# Fitting an antibody to copper resistance protein C

How does an antibody grip a surface where lysines and arginines mingle with acidic and hydrophobic side chains? Charged groups are costly to bury without a partner, while nonpolar ones prefer to be covered. That is the problem at this site on copper resistance protein C from Escherichia coli.

Target sequence: HPELKSSVPQADSAVAAPEKIQLNFSENLTVKFSGAKLTMTGMKGMSSHSPMPVAAKVAPGADPKSMVIIPREPLPAGTYRVDWRAVSSDTHPITGNYTFTVK

Starting antibody Fv: VH: QVQLVQSGAEVKKPGASVKVSCKASGYTFTVYNINWVRQATGQGLEWMGWMDPGDGETGYAQKFQGRVTMTRNTSISTAYMELSSLRSEDTAVYYCARDPQELSPNIFDDDLVWGQGTTVTVSS VL: QSVLTQPPSVSAAPGQKVTISCSGSSSNSGGILAYWYQQLPGTAPKLLIYSNDKRASGIPDRFSGSKSGTSATLGITGLQTGDEADYYCGTVDLSVDDSYVFGGGTKLTVL

All structures and binding effects here come from a computer model, with nothing measured. Antibody residues carry H: or L: for the heavy or light chain, numbered sequentially along each, and target residues have no prefix. Each variant is built on the template, the best design so far.

1. Q: What do H:D52E, H:N106W and H:F108W do together? H:Asp52 pairs with Lys57 and Arg72, H:Asn106 touches Lys37, and H:Phe108 rests on Lys37, Asp83, Trp84, Arg85 and Thr95. A: Predicted affinity decreases. The glutamate keeps both salt bridges and both tryptophans find contacts, but the antibody shifts and H:Ile107 leaves Gly35 and Arg85. The added bulk may be responsible.

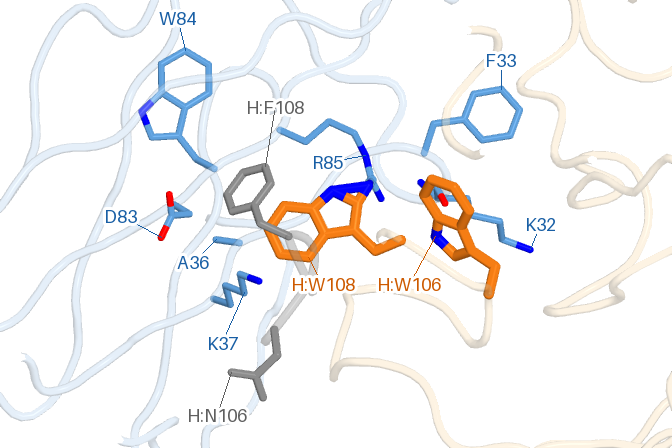
H:F108W and H:N106W near Lys32, Phe33, Lys37 and Arg85, with old side chains gray, new ones orange and target residues blue. Only one of the repeated predictions is pictured each time, with dashes for its possible hydrogen bonds; the description keeps to bonds found in a majority of the models.

2. Q: In CDR-H3, H:Glu102 forms a salt bridge with Arg85 and H:Leu103 touches Lys32. What about H:E102W with H:L103K? A: Predicted affinity is about level, so the template stays. In a shifted pose, the tryptophan lies against Gly35, Ala36 and Asp83 through Arg85, and the lysine against Ala56 through Val58. New packing may offset lost charge pairing.

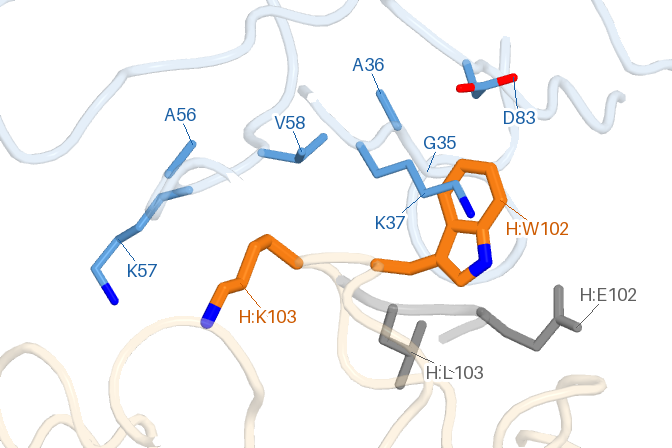
H:E102W and H:L103K beside Gly35, Ala36, Lys57 and Asp83.

3. Q: Suppose H:E102W, removing that Arg85 partner, comes with L:T91F, at a CDR-L3 threonine that grazes Phe33? A: The result is a large predicted loss. The model cannot place the antibody reliably, so contacts offer no explanation.

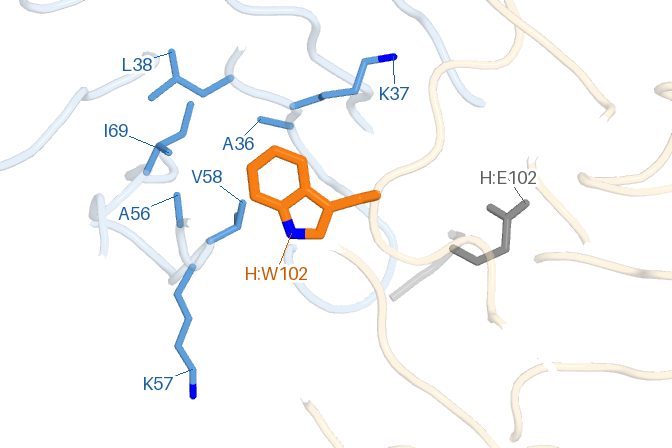
H:E102W with Ala36, Lys37, Leu38 and Val58.

4. Q: How do H:N106P, H:F108W and H:L112T fare? The asparagine and phenylalanine both touch Lys37, while the leucine has no lasting contact. A: They score about even with the template, which stays. Neither proline nor threonine holds on to the target, while the tryptophan meets Lys37 and Arg85 and hydrogen-bonds to the latter through its backbone. Gains and losses may cancel as the pose moves.

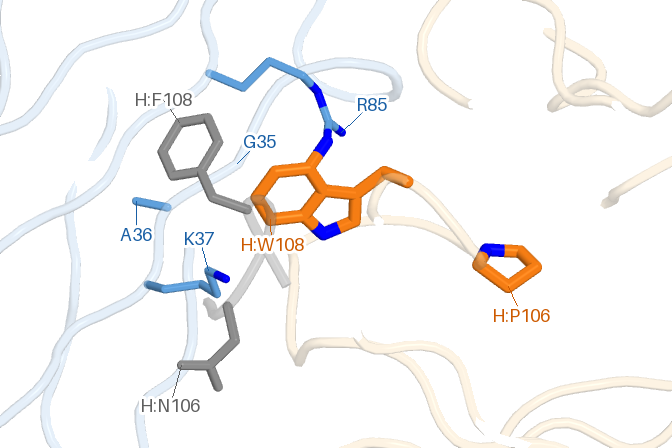
H:F108W and H:N106P near Gly35, Ala36, Lys37 and Arg85.

5. Q: What does H:E102W do alone, giving up the Arg85 salt bridge? A: Predicted affinity hardly changes, and the swap is not kept. The ring settles against Ala36, Lys37, Leu38 and Val58. The bridge therefore seems replaceable, and variant 3's loss probably involves L:T91F, alone or in combination.

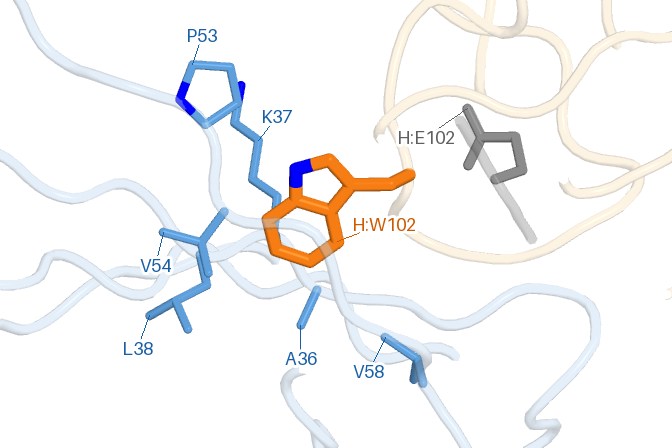
H:E102W beside Ala36, Lys37, Leu38 and Val58.

6. Q: L:Tyr35 in CDR-L1 only brushes Arg85. What follows from L:Y35E? A: This variant is expected to be a stronger binder and becomes the template. The glutamate makes no persistent contact, but the pose adjusts, with H:Leu103 reaching Val58 and the H:Ile107 backbone hydrogen-bonding to Arg85. Negative charge near a basic surface may help, as may removing the ring.

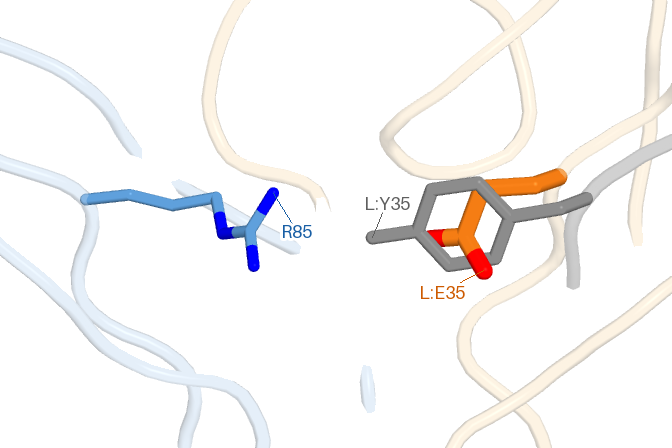
L:Y35E shown with Arg85.

7. Q: H:Gly54 in CDR-H2 skims Arg72, L:Leu33 touches Phe33 and Pro93, and L:Asp97 pairs with Lys32. What comes of H:G54Y, L:L33I and L:D97W? A: There is a slight predicted gain, and all three carry forward. The tyrosine contacts Ala55 and Arg72 and hydrogen-bonds to Glu73, the isoleucine adds Val87 and Thr91, and the tryptophan leans on Lys32. The extra packing may just outweigh lost salt bridges to Lys32 and Lys57.

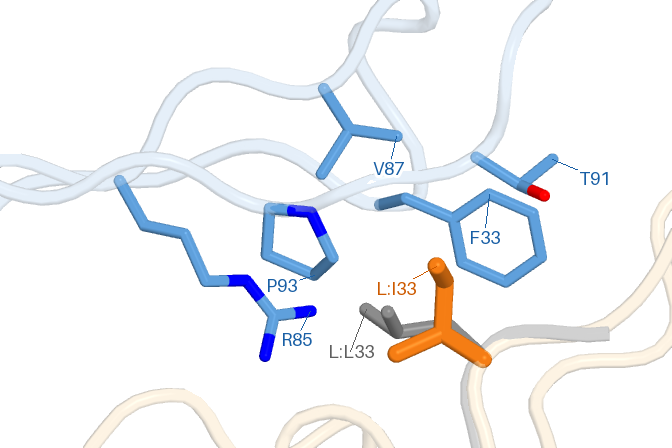
L:L33I among Phe33, Val87, Thr91 and Pro93.

8. Q: L:Ile33 covers Phe33, Val87, Thr91 and Pro93, and L:Ser51 in CDR-L2 hydrogen-bonds to Arg85. How about L:I33M with L:S51I? A: The pair scores far below the template. Methionine misses Thr91, isoleucine touches Arg85 without the hydrogen bond, and the pose shifts. Replacing a hydroxyl with hydrocarbon beside a charge is plausibly costly, though neither swap is isolated.

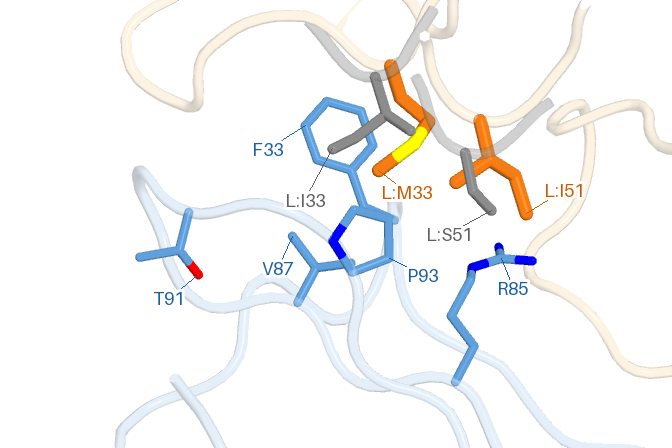
L:I33M and L:S51I near Phe33, Arg85, Val87 and Pro93.

9. Q: What happens with H:Y54D, H:N106F and L:L94I? The tyrosine contacts Ala55, Arg72 and Glu73, the asparagine now hydrogen-bonds to Arg85, and the leucine covers Thr30, Lys32 and Phe33. A: Predicted affinity decreases sharply, and no dependable pose emerges. Three contact regions change at once, so the cause stays open.

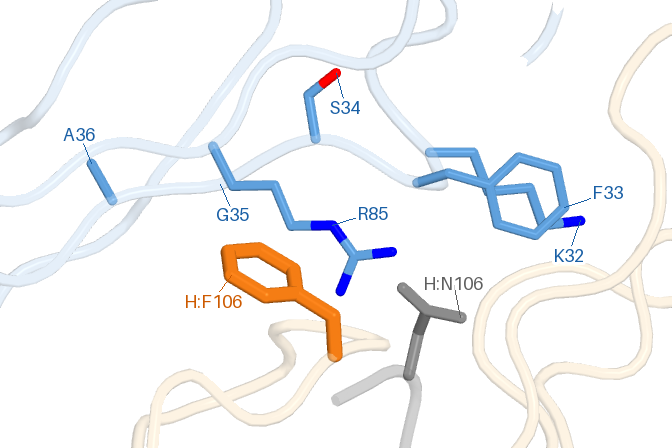
H:N106F near Lys32, Phe33 and Arg85.

10. Q: H:Ile107 bonds to Arg85 through its backbone, and L:Val96 lightly touches Lys32. What is the effect of H:I107Q plus L:V96D? A: The variant is expected to be a much weaker binder. Its placement is uncertain, but trading two branched, nonpolar side chains for polar ones might unsettle the loops.

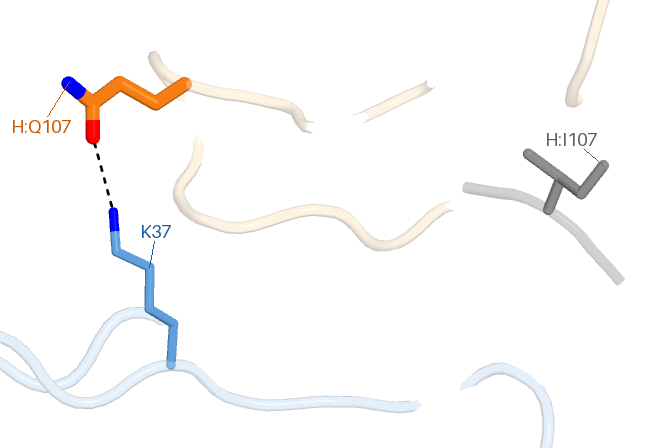
H:I107Q shown with Lys37.

11. Q: H:Phe108 now lies across Gly35, Ala36, Lys37 and Arg85. What does H:F108I do? A: It is far inferior by the score, with no trustworthy pose. Hydrophobicity alone seems insufficient, perhaps because a branched side chain cannot cover this surface as a flat ring does.

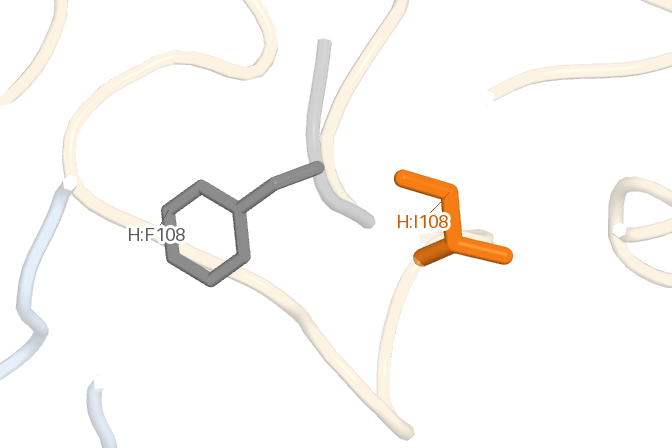
H:F108I, with no target residue close enough to draw.

12. Q: H:Glu102 now just skirts Ser34 through Ala36, while L:Ile33 sits on the patch around Val87. How do H:E102Y and L:I33L compare? A: They bring a predicted loss. Tyrosine finds Ala36 and Lys37, but leucine gives up Val87 and Thr91. Isoleucine's shape may fit better, although the tyrosine could also contribute.

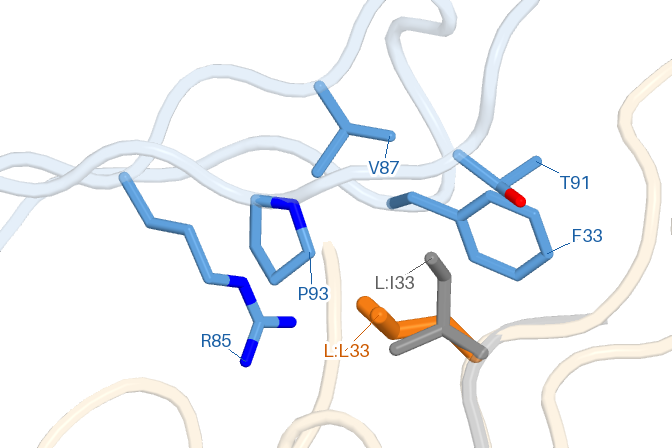
L:I33L among Phe33, Val87, Thr91 and Pro93.

13. Q: L:Ser51 contacts Arg85 and Pro93, and L:Leu94 meets Thr30, Lys32 and Phe33. What about L:S51F with L:L94T? A: Predicted affinity decreases steeply, and the model settles on no clear arrangement. Phenylalanine may crowd Arg85, or threonine may cover Phe33 poorly.

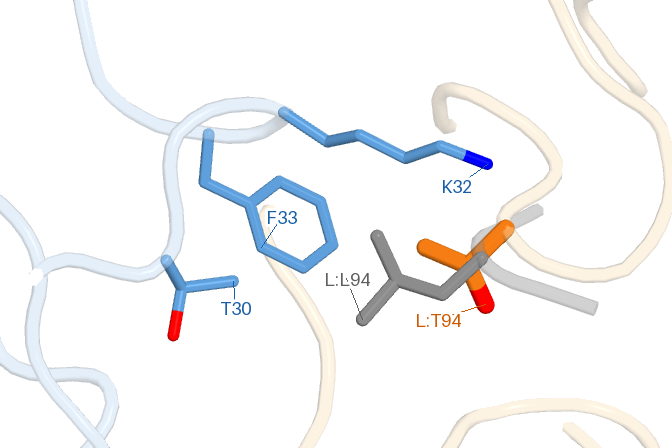
L:L94T beside Thr30, Lys32 and Phe33.

14. Q: What if H:Y54G restores the original glycine, removing the ring that meets Ala55, Arg72 and Glu73? A: This single swap scores far below the template and leaves the pose unresolved. The tyrosine appears important here, though earlier templates manage with glycine, so its value probably depends on the other residues present.

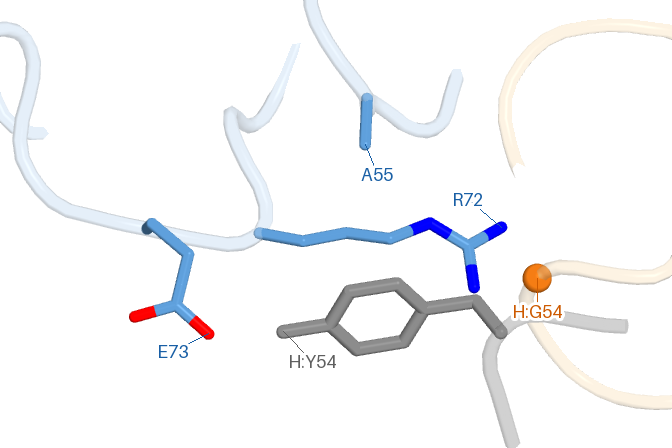
H:Y54G near Ala55, Arg72 and Glu73.

15. Q: How does H:F108Q fare, putting an amide where the ring meets Gly35 through Lys37 and Arg85? A: A large predicted loss follows, without a reliable pose. Since isoleucine also does poorly, while tryptophan is tolerated in variant 4, this position seems to prefer an aromatic ring.

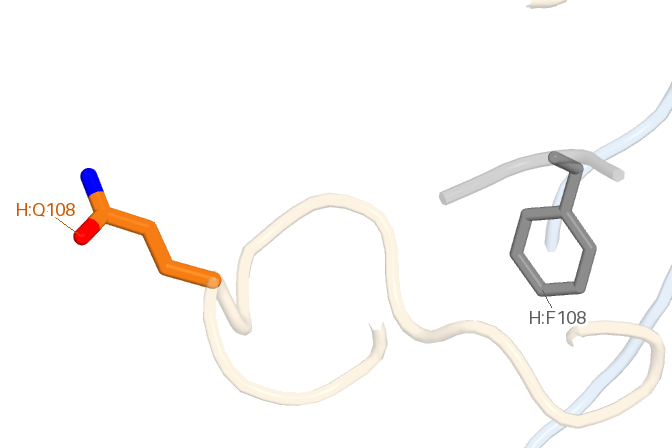
H:F108Q, with no target residue near enough to show.

16. Q: In CDR-L3, L:Val92 touches Phe33 and L:Trp97 rests on Lys32. What do L:V92I and L:W97D do? A: Predicted affinity increases, and both swaps enter the template. Isoleucine keeps the Phe33 contact and aspartate restores the Lys32 salt bridge, though H:Asp109 loses its bridge to Lys37. Charge pairing, fuller packing or both could explain the gain.

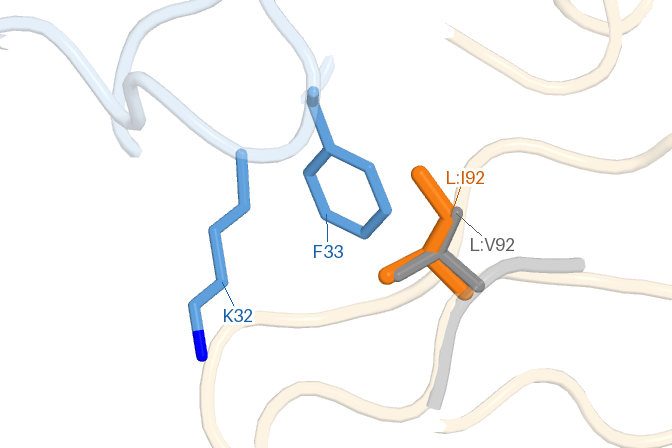
L:V92I beside Lys32 and Phe33.

Variant 16 is the best design overall, scoring far above the start with a confidently modelled interface. It carries H:G54Y, L:L33I, L:Y35E and L:V92I.

Final sequence: VH: QVQLVQSGAEVKKPGASVKVSCKASGYTFTVYNINWVRQATGQGLEWMGWMDPYDGETGYAQKFQGRVTMTRNTSISTAYMELSSLRSEDTAVYYCARDPQELSPNIFDDDLVWGQGTTVTVSS VL: QSVLTQPPSVSAAPGQKVTISCSGSSSNSGGIIAEWYQQLPGTAPKLLIYSNDKRASGIPDRFSGSKSGTSATLGITGLQTGDEADYYCGTIDLSVDDSYVFGGGTKLTVL

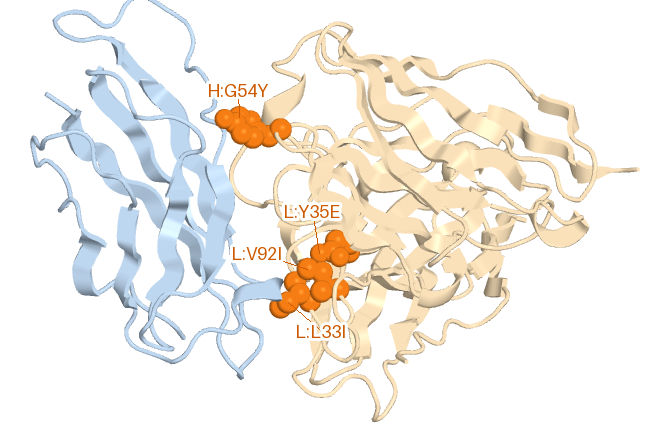
The final complex, with the target pale blue, the antibody pale orange and side chains that differ from the start as orange spheres.

For this target, the predictions favor acidic partners for its basic residues: H:Asp52 and H:Asp55 for Arg72, H:Glu57 for Lys57, and L:Asp97 for Lys32. They also favor L:Glu35, despite its lack of a lasting contact. Around Phe33 they favor branched hydrophobic side chains, namely L:Ile92, L:Leu94 and L:Ile33, the last reaching Val87, Thr91 and Pro93 too. L:Ser51 supplies a hydrogen bond to Arg85, as L:Asn52 and L:Lys67 do to Thr91.

Rings are preferred at H:Tyr54, against Ala55, Arg72 and Glu73, and at H:Phe108, against Lys37 and Asp83. Removing either is the clearest thing to avoid. Bulk at L:Ser51 or L:Thr91 and replacements for H:Ile107 or L:Leu94 also accompany large predicted losses, but those warnings come from combined swaps and are less certain.